Designing a minibinder for a Thiothrix Bro-N domain

The site on this Bro-N domain-containing protein from Thiothrix poses a mixed chemical problem. Its strands offer backbone groups for hydrogen bonding, while isoleucines and tyrosines lie among small polar side chains and charges of both signs. A binder has to cover the greasy surface without stranding the polar groups beside it. The starting design, 81 residues long, meets the site with a sheet and a helix. All structures and outcomes here come from computation, and no affinity has been measured.

Target sequence: MNYDLITFNRQPLRFTSIKGEPYVSLSDVLTIANTKRPDNLTTINSSIITEYGYNPIELISVTDAIELIKSSNKSNTKLITILESRVTH

Starting binder: DPFPEVAGFKLQKKEQVKSNAFEYELENEKGQELIINLVFEKKGIVAQVIPLGDAQSEENQKIFKRVVREVLRIVRRLRRQ

This is the structural model for those sequences.
Amino acid sequence: MNYDLITFNRQPLRFTSIKGEPYVSLSDVLTIANTKRPDNLTTINSSIITEYGYNPIELISVTDAIELIKSSNKSNTKLITILESRVTH
Amino acid sequence: DPFPEVAGFKLQKKEQVKSNAFEYELENEKGQELIINLVFEKKGIVAQVIPLGDAQSEENQKIFKRVVREVLRIVRRLRRQ
Repeated sequence: MNYDLITFNRQPLRFTSIKGEPYVSLSDVLTIANTKRPDNLTTINSSIITEYGYNPIELISVTDAIELIKSSNKSNTKLITILESRVTH
Repeated sequence: DPFPEVAGFKLQKKEQVKSNAFEYELENEKGQELIINLVFEKKGIVAQVIPLGDAQSEENQKIFKRVVREVLRIVRRLRRQ
């Protein structure tokens, strides 16, 4: 699946596959996990375009997103489970 | 094909990944790669543009902006059809 949007607690969670590697919207992860952007992230810029215009969407690897959530001060087991399912098969 | 060429990137590969979703891989003369994901939803058309390579270069940032503007034009044209 190269672009996929799911809903998590009424929030979007947008996935992209880039050459077989899973990526997710950084802002979606930060919003759901209710955490601030850490320093020194490796990300890929992208844009979502509709007839109404365009918005930048920054992508982070699903692996890095899992590490980001695990390093936060609050467990988010359901989000981690969803992200981990995208890393395997 | 809605993306035979975008801002100097020429189509290299097209794949239908779902009944309503397509992936386009494009490449320019410098060997830079561009991925465009195109999704047809009930409420409209969504395109995602993903430039591959050094995104921090100012030159590449200008190329990316041009790509986005051209894709927006194409999406609006597709929506009107």

Mutations are always in the binder, and target residues are labelled as such.

1. V75->Q, in the helix, is predicted to be harmful. Valine rests against target I49 and T50, whereas glutamine only grazes target E51. The helix also loses the contacts of F64 with target S46 and L72 with target G53. A longer, polar side chain seems a poor substitute for compact nonpolar packing here, and valine stays.

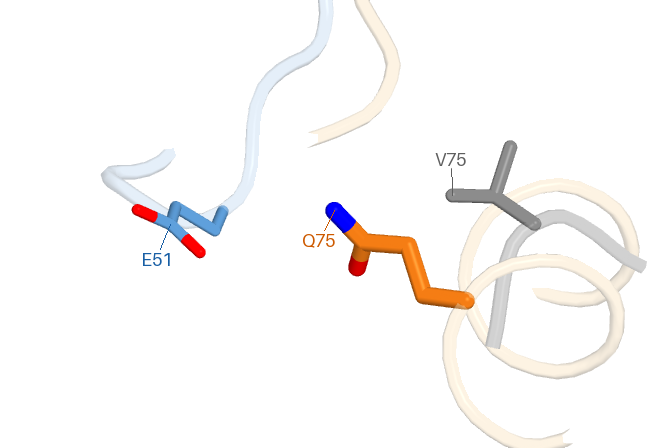
V75->Q near target E51, with the old binder laid onto the new pose; in close-ups the old side chain is gray, the new one orange and target residues blue. Dashes in these pictures mark polar contacts in a single prediction; only those that persist from model to model count as bonds in the text.

2. I45->L, in the fourth strand, is predicted to be harmless. Isoleucine only skims target I49, T50 and E51, and leucine skims the first two. Exchanging similar hydrocarbons at the margin of the interface apparently changes little, so the starting design remains the best design so far.

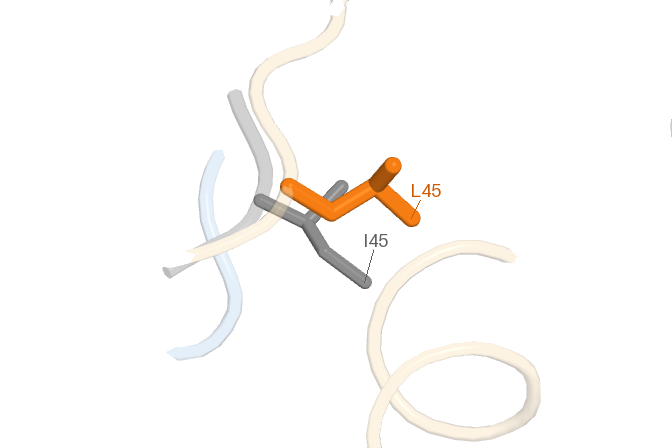
I45->L, with no target residue near enough to be drawn.

3. V75->E gives a poorer predicted binder and is dropped. The helix again gives up valine's contacts with target I49 and T50, and now places a negative charge beside target E51. R76 also loses its hydrogen bond to that residue's backbone. Repulsion may contribute, but neutral glutamine is unfavorable too, so lost packing is the likelier common cause.

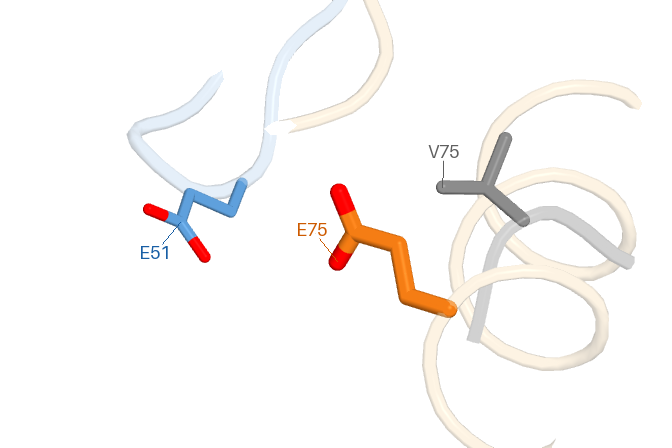
V75->E near target E51, with the old binder laid onto the new pose.

4. K18->W and N37->L, in the first and third strands, are predicted to be tolerated, though without a gain worth keeping. Tryptophan covers target M1 and N2, where lysine touches only M1. Leucine cannot make asparagine's hydrogen bond to the backbone of target N2 and merely brushes target Y3 and T16. Either these contacts at the target's N-terminus matter little, or gains and losses cancel.

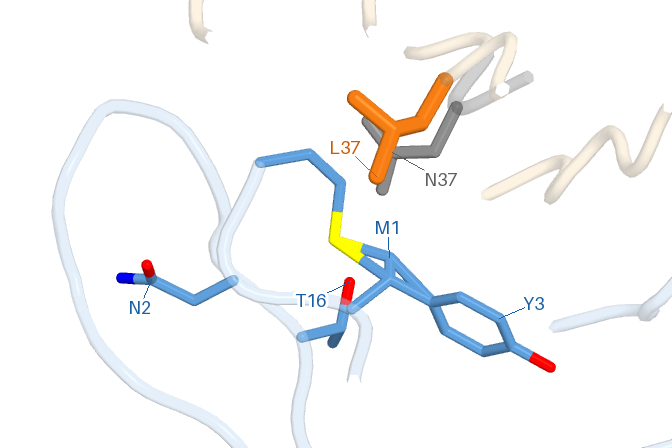
N37->L among target M1, N2, Y3 and T16.

5. E33->R in the third strand, with L72->V in the helix, leaves predicted binding about level, and neither is kept. Arginine replaces a salt bridge to target K19 with a nearby positive charge, but binder E25 picks up a bridge to that lysine, perhaps compensating. Valine retains leucine's contact with target I49 and trades target G53 for Y54, so the hydrophobic patch stays covered.

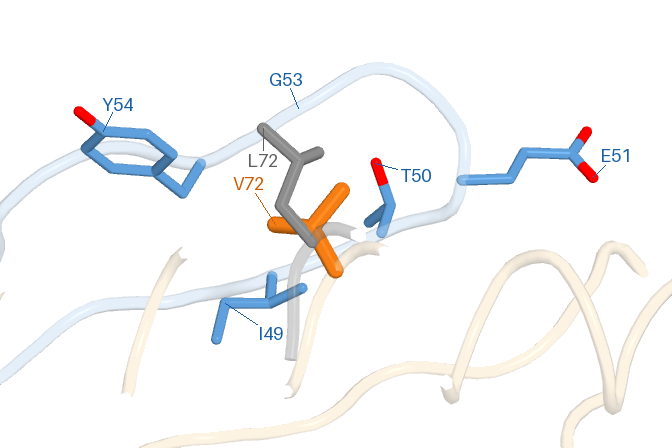
L72->V beside target I49, G53 and Y54.

6. I50->N in the fourth strand and Q56->K in a loop are together predicted to be helpful. Asparagine keeps isoleucine's contact with target I18 and adds a hydrogen bond to target S46. Position 56 makes no consistent contact with either side chain. Elsewhere, E23 and E25 engage target K19 and I35 meets target I18, while several contacts with target N2 disappear. The new bond to the serine is a plausible cause, though the pair is not separated here. Both mutations enter the best design so far.

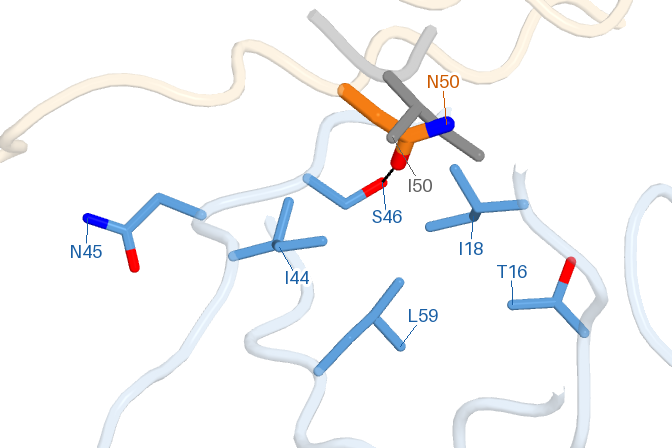
I50->N with target I18, S46 and their neighbors.

7. E23->N and E25->R, both in the second strand, are predicted to be severely damaging and are discarded. Both glutamates contact target K19, E23 through a hydrogen bond to its backbone and E25 through a salt bridge. After the change the binder shifts: asparagine bonds to the backbone of target M1, and arginine finds no lasting partner. E33 and I35 also let go of target K19. Removing two acids and adding a base plausibly disfavors this whole region, but neither mutation can be blamed alone.

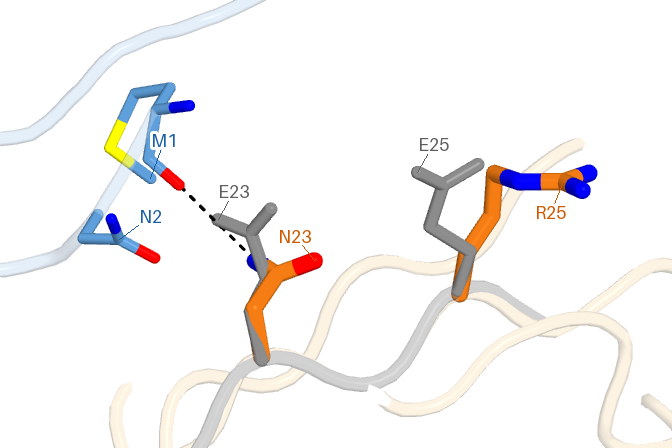
E23->N and E25->R near target M1 and N2, with the old binder laid onto the new pose.

8. The pairing of E33->L and N50->H is predicted to be harmless. Leucine exchanges the salt bridge to target K19 for nonpolar contact, which a lysine's long carbon chain can offer. Histidine reproduces both of asparagine's interactions, touching target I18 and hydrogen bonding to target S46. Position 50 thus seems to accept another polar side chain of moderate size. The best design so far is unchanged.

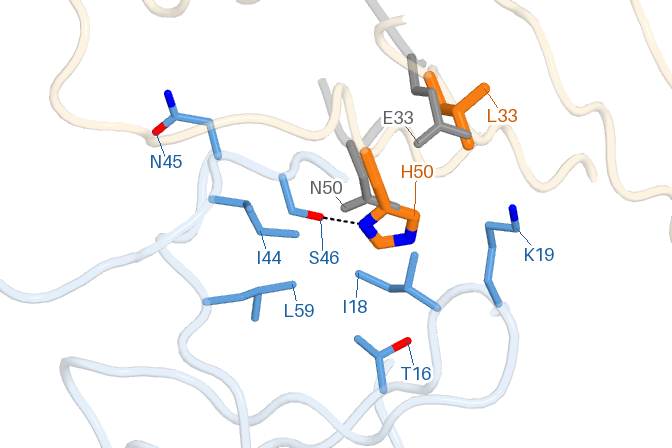
N50->H and E33->L with target I18, K19, S46 and nearby residues.

9. A55->K in the loop and L72->S in the helix make a poorer predicted binder, so both are left behind. Alanine scarcely reaches target N45. Lysine lies against it, hydrogen bonds to target T43 and forms a salt bridge with target E58, but also approaches the positive target R37. Serine gives up leucine's cover of target G53 and nearly all of I49. Since valine is tolerated at 72 in trial 5, lost hydrophobic contact is a reasonable suspect, although the lysine may share the cost.

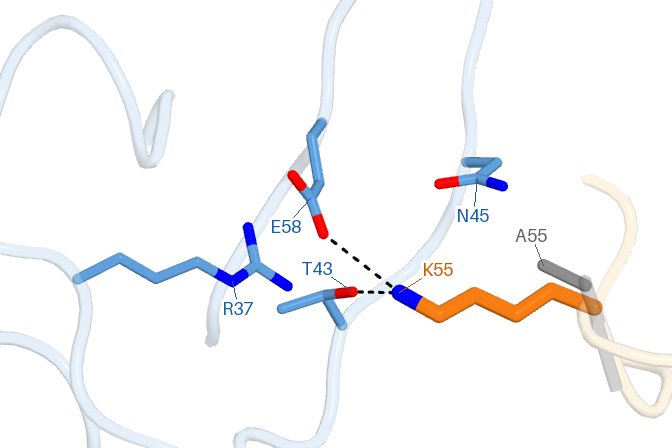
A55->K among target R37, T43, N45 and E58.

10. With A55->I in the loop and R79->M in the helix, the changes are predicted to be tolerated but bring no advantage, and they are not adopted. Isoleucine makes fuller contact with target N45 than alanine does. Methionine still lies against target E51 but cannot form arginine's salt bridge. That bridge appears dispensable, unless the added loop contact masks its loss.

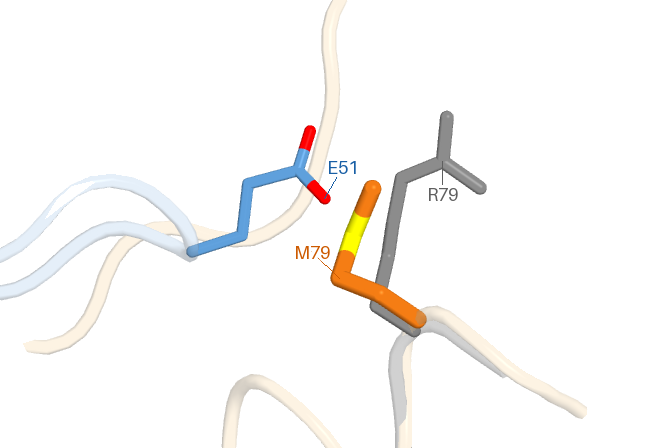
R79->M beside target E51.

11. V39->S in the third strand, combined with N50->I, is predicted to be harmful. Serine loses valine's contact with target N2. The restored isoleucine touches target I18 and S46 but cannot hydrogen bond to the serine, and the links from E23 and E25 to target K19 vanish. This largely undoes the contact gains of trial 6 and fits a preference for a hydrogen-bonding residue at 50, though V39->S clouds the comparison. V39 and N50 stay.

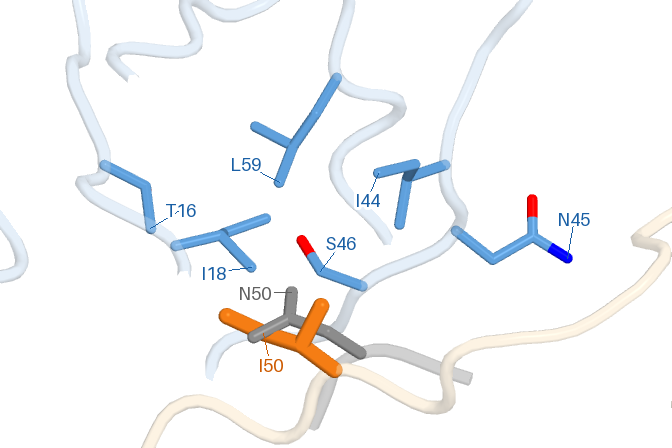
N50->I with target I18, S46 and their neighbors.

12. Q48->K in the fourth strand and V68->R in the helix are predicted to be damaging and are set aside. Lysine keeps glutamine's hydrogen bond to target T16 and its contact with target I48, but makes less contact overall. Arginine still reaches target I49 and Y54 and adds S47. Nearby, V49 loses a backbone hydrogen bond to target S46, and V75 parts from target I49. Two long, charged side chains may fit badly so near the paired strands, though their shares are unknown.

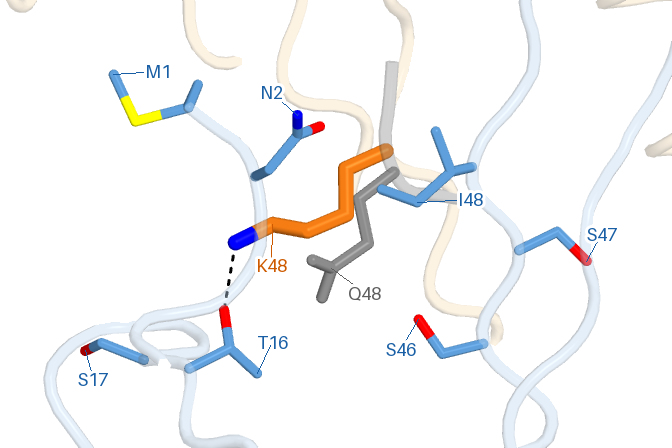
Q48->K near target T16, I48 and surrounding residues.

13. N50->W yields a far poorer predicted binder, and asparagine is retained. The large ring touches target T16, S17, I18, Y23, I44 and L59, yet the hydrogen bond to target S46 is gone. E23 and I35 lose contacts with target K19, and E41 loses its bond to the backbone of target M1. Tryptophan probably takes up too much room, and its broader contact does not make up for the disruption.

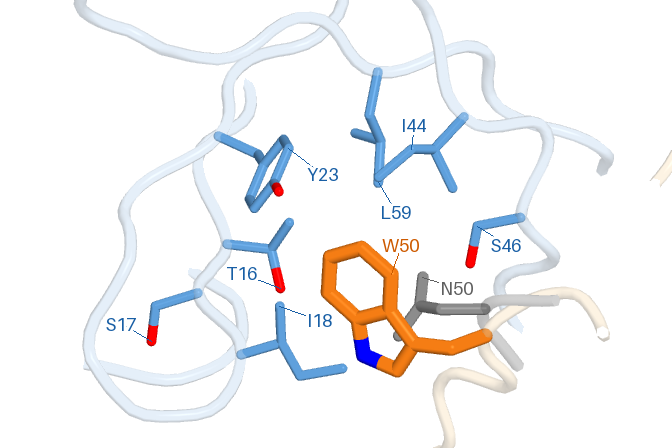
N50->W among target T16, S17, I18, Y23, I44, S46 and L59.

14. P51->Q, in the fourth strand, is predicted to be advantageous. Proline makes only glancing contact with target I44 and N45, whereas glutamine forms a backbone-to-backbone hydrogen bond with target N45. Proline has no amide hydrogen to donate, so replacing it likely lets the strand pairing extend. The benefit may therefore owe more to removing proline than to glutamine's side chain. V39, V46 and Q48 also gain contacts with target M1, while a few contacts elsewhere lapse. This becomes the best design so far.

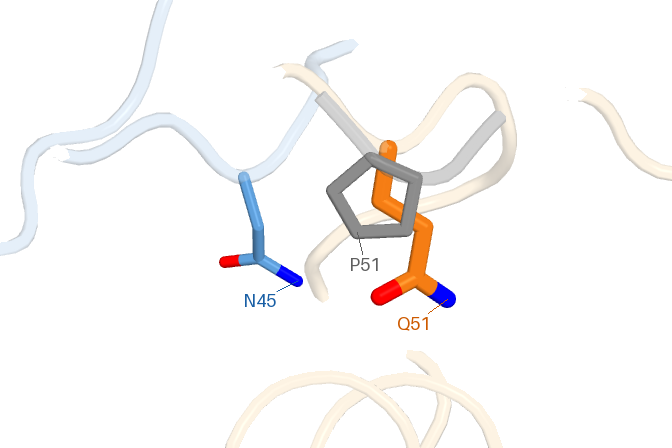
P51->Q beside target N45.

15. K56->Q in the loop and R76->D in the helix are predicted to be harmless together, and the best design so far stands. Lysine now lies against target R37, an uneasy pairing of positive charges, while glutamine hydrogen bonds to target E58. Aspartate loses arginine's hydrogen bond to the backbone of target E51 and hardly reaches that residue. The effects could offset each other, but the result also suggests that K56 is not the main source of the gain in trial 6.

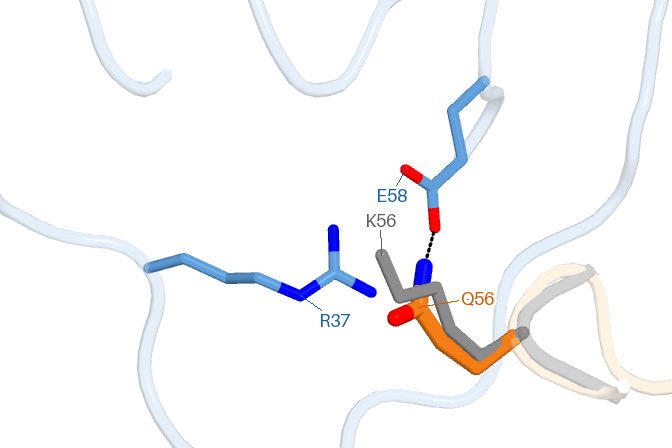
K56->Q near target R37 and E58.

16. For Q48->H in the fourth strand with V71->A in the helix, the outcome is a poorer predicted binder, and neither is carried forward. Histidine trades glutamine's hydrogen bonds to target T16 and the M1 backbone for bonds to target Y3 and S46. Alanine is too short to keep valine's full contact with target I49. As in trial 12, V49 loses its backbone bond to target S46. Both trials change position 48 and a helix valine together, so either kind of change could be responsible.

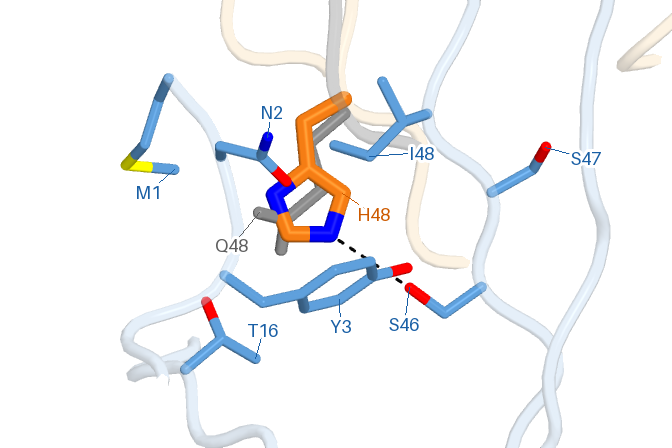
Q48->H with target M1, Y3, T16, S46 and nearby residues.

17. E25->Q, in the second strand, is predicted to be tolerated, with no gain to carry forward. The neutral amide loses the salt bridge to target K19 and makes no other stable contact. E33 still pairs with that lysine, which may explain the small effect. The large loss in trial 7 thus probably involves more than this one bridge.

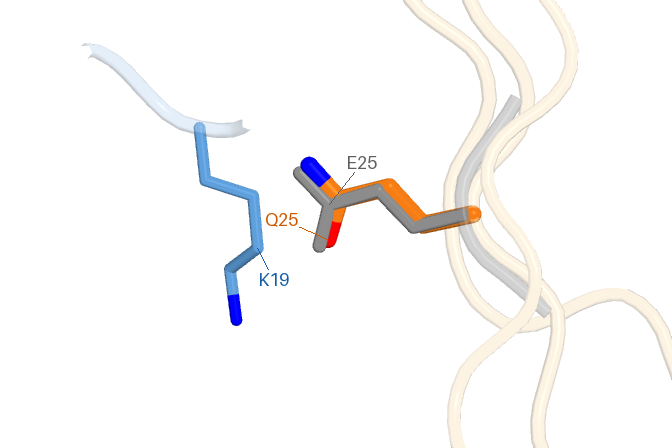
E25->Q near target K19.

18. R76->N, in the helix, makes no appreciable difference to predicted binding and is not kept. Like aspartate in trial 15, asparagine falls almost out of reach of target E51 and loses the hydrogen bond to its backbone. Tested alone, this mutation indicates that arginine's contact contributes little, perhaps because R79 still engages the same glutamate.

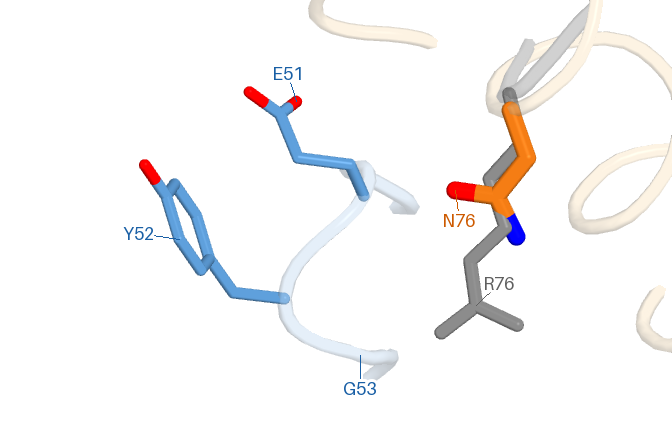
R76->N near target E51, Y52 and G53.

The best design overall is that of trial 14, carrying I50->N, P51->Q and Q56->K. It is a far better predicted binder than the starting design, and its interface is modelled with confidence.

Final binder: DPFPEVAGFKLQKKEQVKSNAFEYELENEKGQELIINLVFEKKGIVAQVNQLGDAKSEENQKIFKRVVREVLRIVRRLRRQ

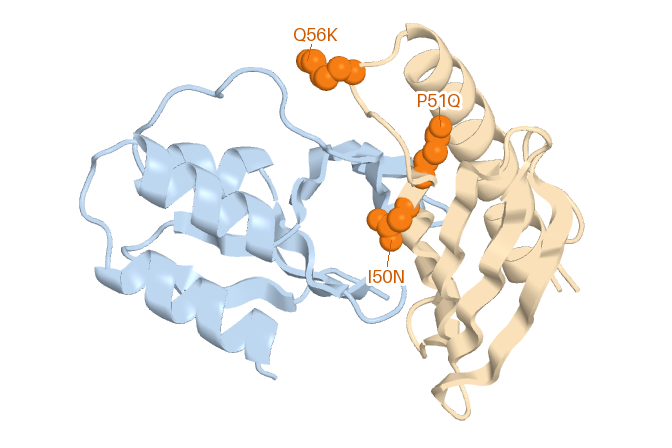
The whole final complex, with the target pale blue, the binder pale orange and side chains that differ from the start as orange spheres.

For this target, the predictions favor an uninterrupted strand pairing. Binder A47, V49 and Q51 bond through their backbones to target I49, S47 and N45, flanked by V46 with target M1 and A55 with target T43. Position 51 should have a free backbone amide, so avoid proline. Position 50 favors a modest polar side chain, asparagine or histidine, that touches target I18 and bonds to target S46; tryptophan is strongly disfavored. Glutamine is the safest choice at 48, although its alternatives appear only in paired mutations.

On the helix, the predictions favor nonpolar side chains at 68, 71, 72 and 75 over target I49, T50 and Y54. The evidence is clearest at 75, where glutamine and glutamate each do worse than valine. Changes that shrink 71 or 72 to alanine or serine, or put arginine at 68, also warrant caution.

The charged rim is more forgiving. Individual bonds to target K19 and E51 can be lost with little predicted cost, but avoid removing both acids at 23 and 25 while adding a positive charge near target K19.